The target is a SMAD/FHA domain-containing protein from Dikarya.

Target sequence: MGRDGHQQPDVLPEEEREKPNYSLSGALAAESNTKQGTVLKYHEPAEAAKPATPWRLYVYRGKELKDTLHLSQQSAYLLGRDAAVADIPLEDGSCSKQHAVLQFRQVGKKDAYGTMQRSVRPYLIDLGSTNGTYVNREEIPSERYYEVLSGDSLAFGDLDCDFVLLAET

Starting minibinder sequence: SLEIIVVNRNGDIRVYFIPDPNIEVVESEVEAYDDGTVEITVKVYDKDTGEYIYVTVEVELDKKNPRQTIVVVVPLN

The two are predicted to dock like this:
Amino acid sequence: MGRDGHQQPDVLPEEEREKPNYSLSGALAAESNTKQGTVLKYHEPAEAAKPATPWRLYVYRGKELKDTLHLSQQSAYLLGRDAAVADIPLEDGSCSKQHAVLQFRQVGKKDAYGTMQRSVRPYLIDLGSTNGTYVNREEIPSERYYEVLSGDSLAFGDLDCDFVLLAET
Amino acid sequence: SLEIIVVNRNGDIRVYFIPDPNIEVVESEVEAYDDGTVEITVKVYDKDTGEYIYVTVEVELDKKNPRQTIVVVVPLN
């Protein structure tokens, strides 16, 4: 089935969850949401959970593997230029101080028997970065959860690195 | 050993290498064929033995799966 010239946003006609409202309500809790004197832009959602099995984030510059990050002990990892608050530093001036978050979320759907099947899956959310966040070379919408899959390549601003996400199986 | 990740996202084929600490990837070449075969040739250096090792791996992509990730573990030595 071909597309008719332009792809309209594929946002599902689900009820919009609380996301836009929560960024504004975070200001009321600003003092309780700080790290080393810096107010964090991001609050984890209620469905936040640690990954059930470990994940790896491989950092490449070109073909050279520069770093391996083990994603198992936290439900969320902040990526940004501000090394004091970022779990994953983005060392380039094109990246925002608090650029994006890799959030593991427990999500569920009912199977054919009506039984809830829950799994913890990784999502990437751009925090309104100046130069964008990219999955597989395509910019993702800002301030919305974007599901990332094992093998996806993540990029931030103009930082000349590919961050390859892989589930350990 | 050498782990090779082959990723297909809607025809954009990427290959990544995850070597063990004693292994250095020196050169690599990737060729994708119309039938879905991806041939990967890699030259590695084993820091423990001081020797170069040449590896050729073929991976077959499922043309019906536009978001496929394949991981191949290549034993060295």

Every structure and outcome described here comes from computation, and no affinity has been measured.

## Candidate 1: Asp12→Glu

Changing the binder's Asp12→Glu is expected to reduce affinity relative to the starting design. Asp12, on the second strand, only grazes the target's Arg137. Glutamate offers the same charge with a longer reach, which might seem to suit an arginine, yet the candidate cannot be placed reliably on the target. So faint a contact does not explain the loss.

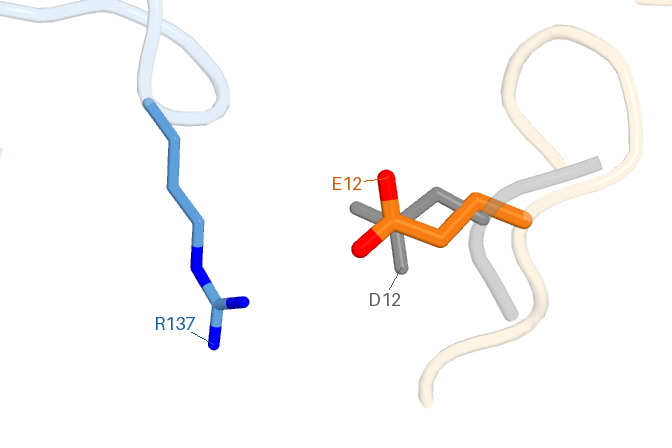
Asp12→Glu beside the target's Arg137, with the old side chain in gray, the new one in orange and target residues in blue. Throughout, dashed lines are the polar contacts of just the one model drawn; the description keeps to bonds found in a majority of the models.

## Candidate 2: Tyr16→Leu

Tyr16→Leu is expected to reduce affinity sharply. In the starting design, this second-strand tyrosine rests against the target's Tyr60 and Val164. With leucine, no dependable binding arrangement emerges. Leucine is hydrophobic but smaller and not flat, so it probably covers this patch less well than an aromatic ring.

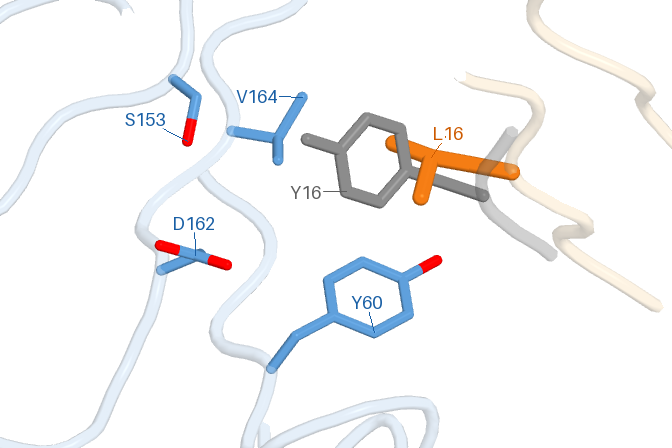
Tyr16→Leu with the target's Tyr60, Ser153, Asp162 and Val164.

## Candidate 3: Ile5→Val, Tyr16→Phe, Thr69→Ala

A large drop in affinity is expected from Ile5→Val, Tyr16→Phe and Thr69→Ala together. Ile5, on the binder's first strand, leans on the target's Leu166. Thr69, on the sixth, hydrogen-bonds to the backbone of target Ser150 and lies against Gly151. The changes trim Ile5 and strip the hydroxyls from Tyr16 and Thr69. The complex becomes uncertain, and the three effects cannot be separated.

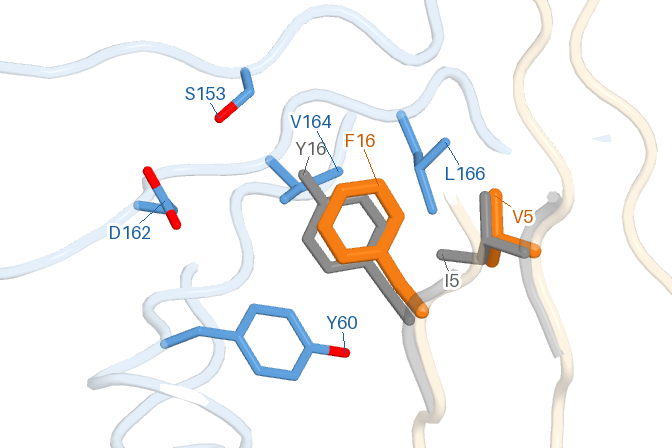
Tyr16→Phe and Ile5→Val near the target's Tyr60, Val164 and Leu166.

## Candidate 4: Arg14→Lys, Tyr16→Leu, Ile18→Val

Combining Arg14→Lys, Tyr16→Leu and Ile18→Val, all on the second strand, is expected to reduce affinity. Binder Arg14 lies against the target's Arg137 despite their like charges, whereas lysine merely brushes Asn136, Gly151 and Ser153. Leu16 still meets target Tyr60 and Val164, and Val18 keeps the isoleucine's contact with Tyr58. Binder Ile5 now also reaches Tyr58, while binder Arg9 loses touch with Asn136. Easing the charge clash may not make up for the smaller side chains.

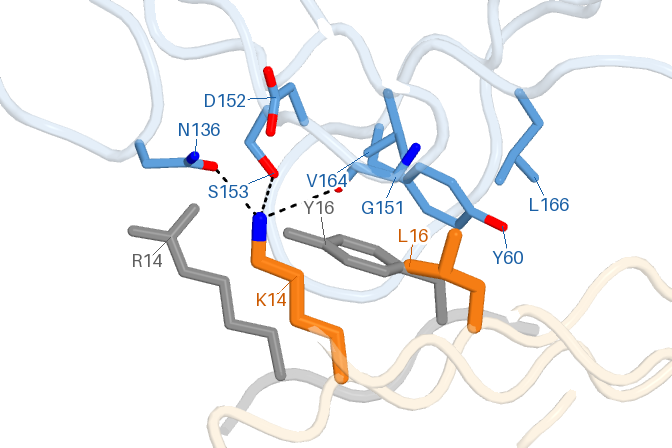
Arg14→Lys and Tyr16→Leu among target residues including Tyr60, Asn136, Gly151, Ser153 and Val164.

## Candidate 5: Pro19→Ala

With Pro19→Ala, affinity is expected to fall steeply. This second-strand proline makes only glancing contact with the target's Leu65, too little to explain why the candidate finds no clear position. Proline restricts the backbone, so its value may lie in holding the strand's shape.

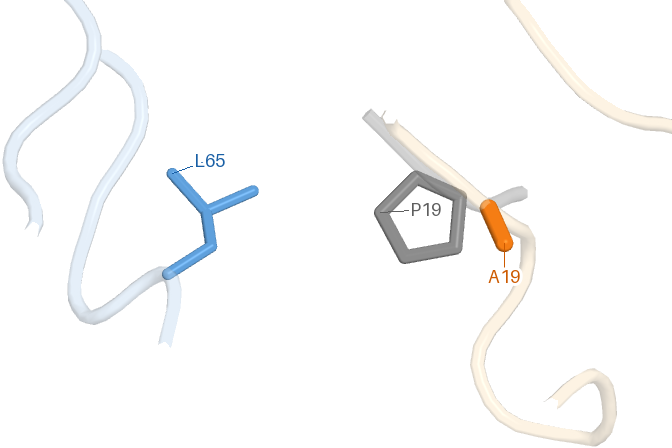
Pro19→Ala next to the target's Leu65.

## Candidate 6: Glu3→Ala, Asp12→Phe, Val71→Ile

Glu3→Ala, Asp12→Phe and Val71→Ile are jointly expected to reduce affinity. Glu3, on the first strand, and Asp12 lightly touch the target's Leu166 and Arg137, respectively, while Val71, on the sixth strand, sits against Leu166. Removing two acidic groups and enlarging the valine leaves the placement unresolved, with no single change identifiable as the cause. The starting design remains the best design so far.

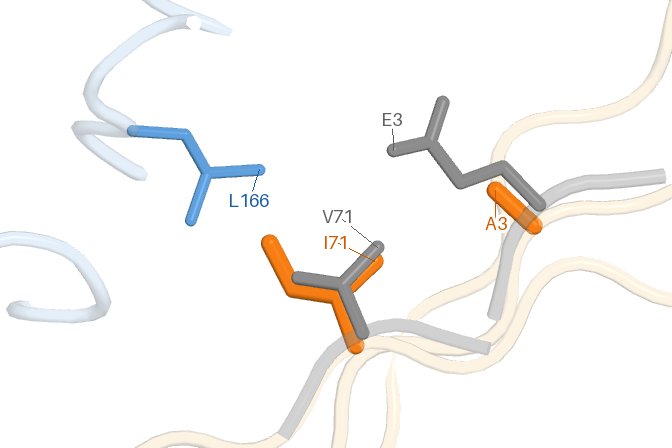
Val71→Ile and Glu3→Ala around the target's Leu166.

## Candidate 7: Tyr16→Trp

Tyr16→Trp is expected to enhance affinity greatly. Tryptophan keeps the tyrosine's contacts with the target's Tyr60 and Val164 and extends to Lys63 and Asp162. Its fused rings probably bury more of this surface, which agrees with the poor showing of the smaller leucine. Trp16 is carried forward, and this candidate becomes the best design so far.

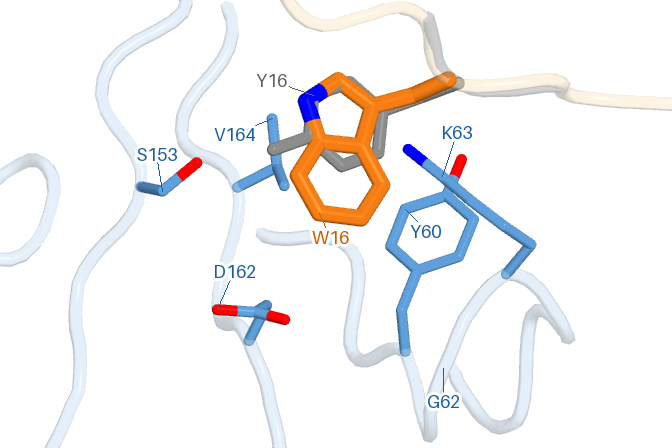
Tyr16→Trp with target residues including Tyr60, Lys63, Asp162 and Val164.

## Candidate 8: Arg14→Lys, Pro19→Ala, Val71→Met

Adding Arg14→Lys, Pro19→Ala and Val71→Met to the Trp16 design is expected to reduce affinity substantially. The original residues face the target's Arg137, Leu65 and Leu166, respectively, and their replacements yield no trustworthy complex. Pro19→Ala was damaging alone and may suffice here, so little can be concluded about the lysine or the long, flexible methionine.

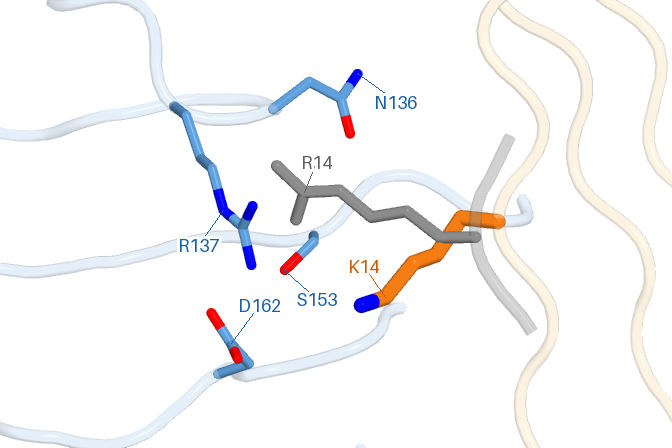
Arg14→Lys near the target's Asn136, Arg137, Ser153 and Asp162.

## Candidate 9: Thr69→Asn

Much weaker affinity is expected for Thr69→Asn. In the best design so far, Thr69 hydrogen-bonds to the backbone of target Ser150 and nestles against Ser150 and Gly151. With asparagine, the binder has no well-defined position. An amide can also form hydrogen bonds, but this site probably needs threonine's short reach and branched, strand-friendly shape.

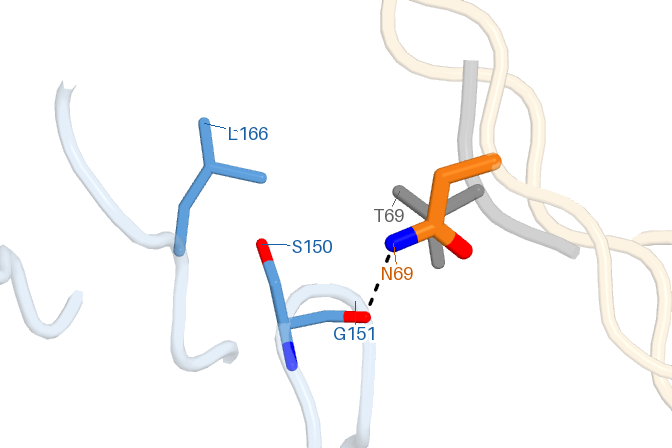
Thr69→Asn with the target's Ser150, Gly151 and Leu166.

## Candidate 10: Asn10→Lys, Phe17→Leu, Thr69→Asn

The set Asn10→Lys, Phe17→Leu and Thr69→Asn is expected to reduce affinity markedly. Asn10 lies in a binder loop without lasting target contact. Phe17, on the second strand, hydrogen-bonds to the target's Tyr60 through its backbone, as leucine could in principle. The complex is again uncertain, but Thr69→Asn did that alone, so the other changes cannot be judged.

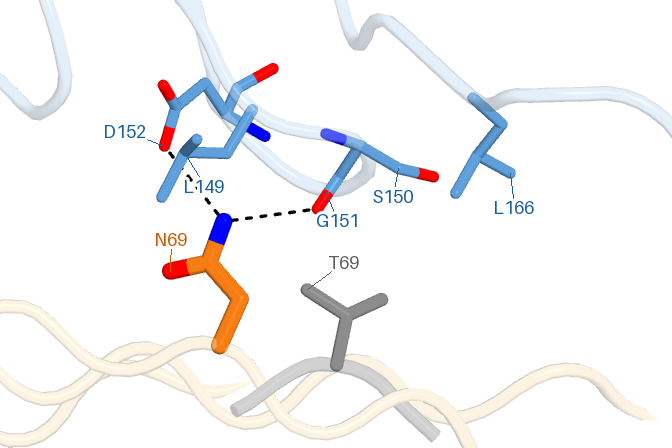
Thr69→Asn among the target's Leu149, Ser150, Gly151, Asp152 and Leu166.

## Candidate 11: Val7→Thr, Phe17→Leu, Thr69→Asp

Val7→Thr, Phe17→Leu and Thr69→Asp bring a large expected loss of affinity. Val7, on the first strand, rests on the target's Gly151, as Thr69 does. No reliable arrangement is found for the candidate. Aspartate is a plausible culprit, since it would put a negative charge near backbone carbonyls and cannot donate a hydrogen bond, but it is not tested alone.

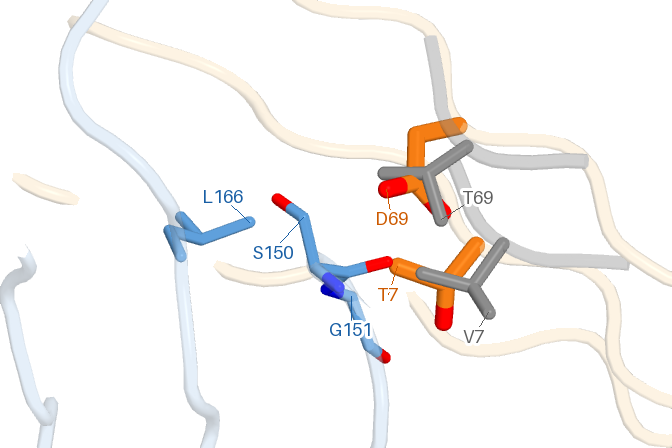
Thr69→Asp and Val7→Thr beside the target's Ser150, Gly151 and Leu166.

## Candidate 12: Val7→Thr, Trp16→Tyr, Pro66→Glu

Affinity is expected to decline strongly with Val7→Thr, Trp16→Tyr and Pro66→Glu. Thr7 retains the contact with target Gly151, and loop position 66 stays clear of the target with either residue. Tyr16 still meets Tyr60 and Val164 but gives up Lys63 and Asp162, and binder Thr69 no longer lies snugly against Ser150.

Elsewhere, binder Arg9 gains a hydrogen bond to the backbone of target Gly151, while binder Arg14 and Arg67 form salt bridges with Asp162 and Asp152, respectively. These gains apparently fail to offset the losses, of which the tryptophan is probably the greatest.

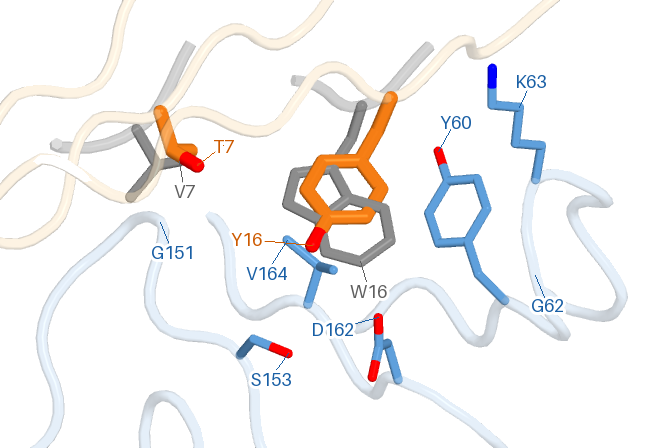
Trp16→Tyr and Val7→Thr with target residues including Tyr60, Lys63, Gly151, Asp162 and Val164.

## Candidate 13: Glu3→Arg, Ile18→Lys, Pro19→His

Together, Glu3→Arg, Ile18→Lys and Pro19→His are expected to reduce affinity severely. Before the changes, Glu3 skims the target's Arg56, Ile18 lies against Tyr58, and Pro19 grazes Leu65. Afterward the binder sits differently: Arg3 hydrogen-bonds to the backbone of target Thr169, Lys18 meets target Glu14, and His19 brushes target Glu16. Positive charges beside an arginine and in place of a hydrophobic contact may disfavor the original arrangement, as may losing the proline.

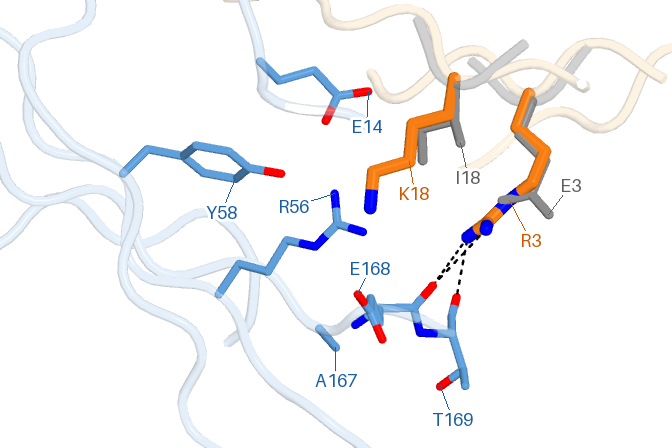
Ile18→Lys and Glu3→Arg, with the old binder laid onto the new pose, near target residues including Glu14, Arg56, Tyr58 and Thr169.

## Candidate 14: Thr69→Tyr

Thr69→Tyr is expected to reduce affinity considerably. Tyrosine still touches and hydrogen-bonds to the target's Ser150, and it reaches Leu166, but it loses threonine's contact with Gly151. The ring is probably too long to sit close to this stretch of backbone. Keeping a hydroxyl group does not appear to be enough.

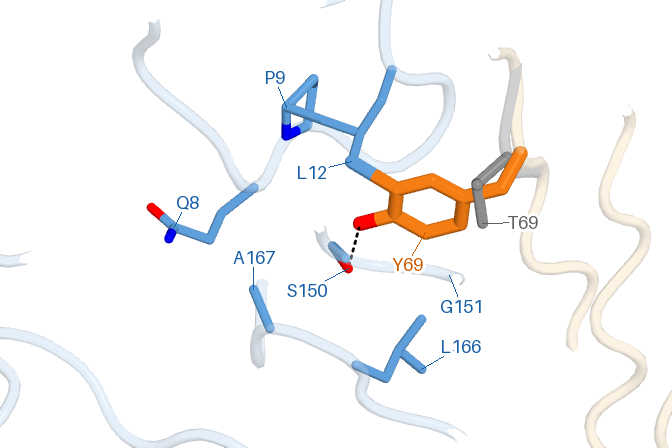
Thr69→Tyr, with the old binder laid onto the new pose, near target residues including Ser150, Gly151 and Leu166.

## Candidate 15: Val7→Ile

For Val7→Ile, a steep reduction in affinity is expected. Val7 lies against the target's Gly151, and adding just one carbon leaves the binder without a convincing placement. Glycine has no side chain and allows a close approach, so there may be no room for anything larger than valine.

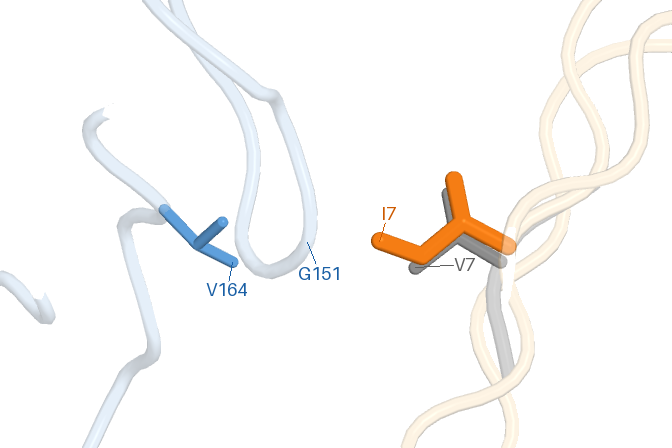
Val7→Ile with the target's Gly151 and Val164.

## Candidate 16: Val7→Thr, Asn10→Lys, Ile40→Val

Val7→Thr, Asn10→Lys and Ile40→Val are together expected to enhance affinity. Threonine, about the size of valine, stays against the target's Gly151. Lys10 gives a previously unengaged loop position a salt bridge with target Glu138. Position 40, on the fourth strand, has no persistent target contact before or after.

Binder Arg9 gains a hydrogen bond to the backbone of target Gly151, and binder Arg67 adds one to the backbone of Glu147 along with a salt bridge to Asp152. The Gly151 and Asp152 links also appeared in candidate 12, hinting that Thr7 encourages them, although no change is isolated. All three are carried forward into the new best design so far.

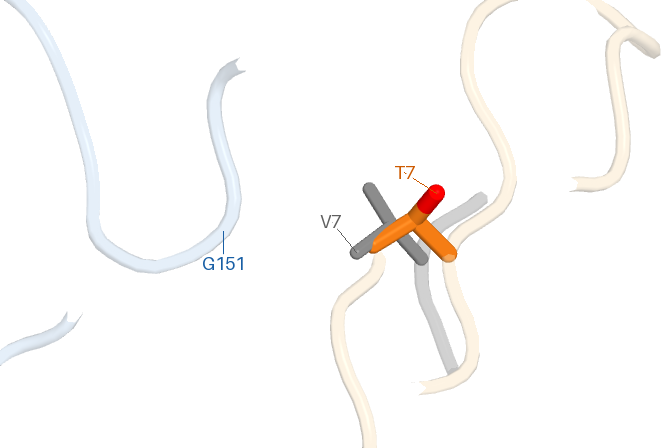
Val7→Thr against the target's Gly151.

## Candidate 17: Glu3→Asp, Phe17→Leu, Arg67→Tyr

Reduced affinity is expected from Glu3→Asp, Phe17→Leu and Arg67→Tyr. In the best design so far, Glu3 forms a salt bridge with the target's Arg56, which the shorter aspartate does not keep. Leu17 preserves the backbone hydrogen bond to target Tyr60. On the sixth strand, Tyr67 loses arginine's contacts with target Glu147, Leu149 and Asp152.

Binder Arg14 gains a salt bridge with Asp162, but Arg9 loses its bond to Gly151. The missing contacts at positions 3 and 67 are the likeliest explanation, suggesting that reach matters as well as charge.

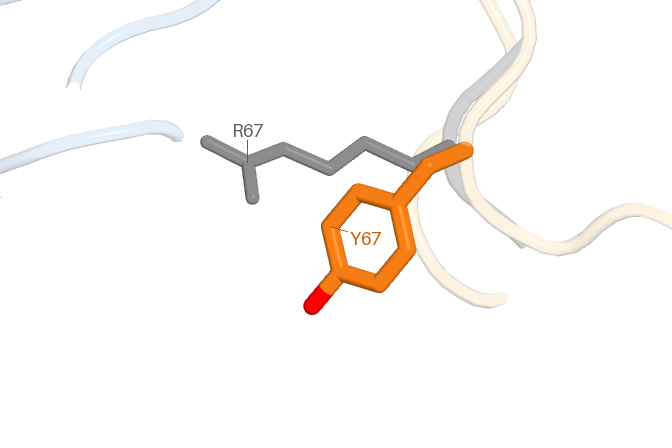
Arg67→Tyr, with the old binder laid onto the new pose and no target residue close enough to be drawn.

## Candidate 18: Thr69→Asn

Made in the design carrying Thr7, Lys10, Trp16 and Val40, Thr69→Asn is expected to reduce affinity sharply. Threonine still bonds to the backbone of target Ser150 and fits against Ser150 and Gly151, and replacing it again leaves the complex unresolved. The added polar contacts nearby do not seem to compensate.

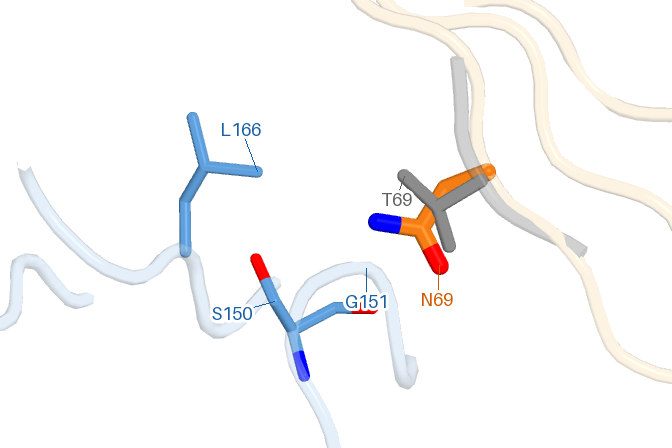
Thr69→Asn, with the variant laid onto the earlier design's pose, beside the target's Ser150, Gly151 and Leu166.

## The final design

Candidate 16 is the best overall, differing from the start by Val7→Thr, Asn10→Lys, Tyr16→Trp and Ile40→Val. Its interface is predicted with confidence, and its affinity is expected to be much higher than the starting design's.

Final sequence: SLEIIVTNRKGDIRVWFIPDPNIEVVESEVEAYDDGTVEVTVKVYDKDTGEYIYVTVEVELDKKNPRQTIVVVVPLN

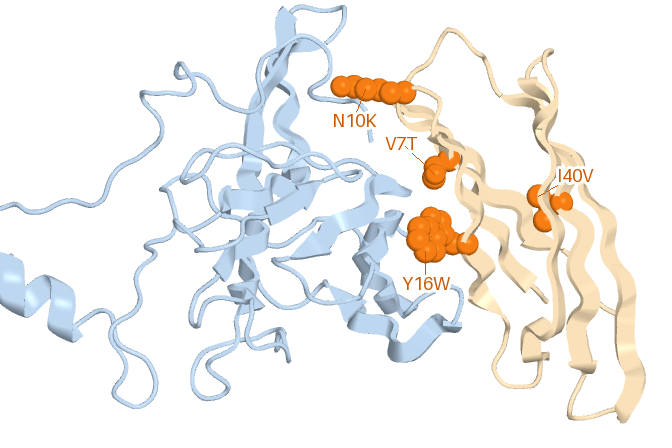
The whole final complex, with the target in pale blue, the binder in pale orange and the side chains that differ from the start as orange spheres.

## What this target wants from a binder

The predictions favor a broad aromatic side chain at binder position 16, with tryptophan covering the target's Tyr60, Asp162 and Val164. Beside it, the backbone of residue 17 bonds to Tyr60. Hydrophobic contacts continue through binder Ile18 against Tyr58, and Ile5 and Val71 against Leu166, although these positions were never changed singly.

At the target's Ser150 and Gly151, the predictions favor small, branched residues: threonine at binder position 69, and threonine or valine at 7. Around them, they favor long, charged side chains, with binder Arg9 and Arg67 pairing with Asp152 and bonding to the target backbone, Lys10 pairing with Glu138, and Glu3 with Arg56.

The predictions argue against a smaller residue at binder position 16, extra bulk at 7, any tested substitute for Thr69, and the loss of Pro19 or Asp12, despite the faint contacts of those last two. Extra salt bridges appear to help little when they come at the cost of the close fit at the center of the interface.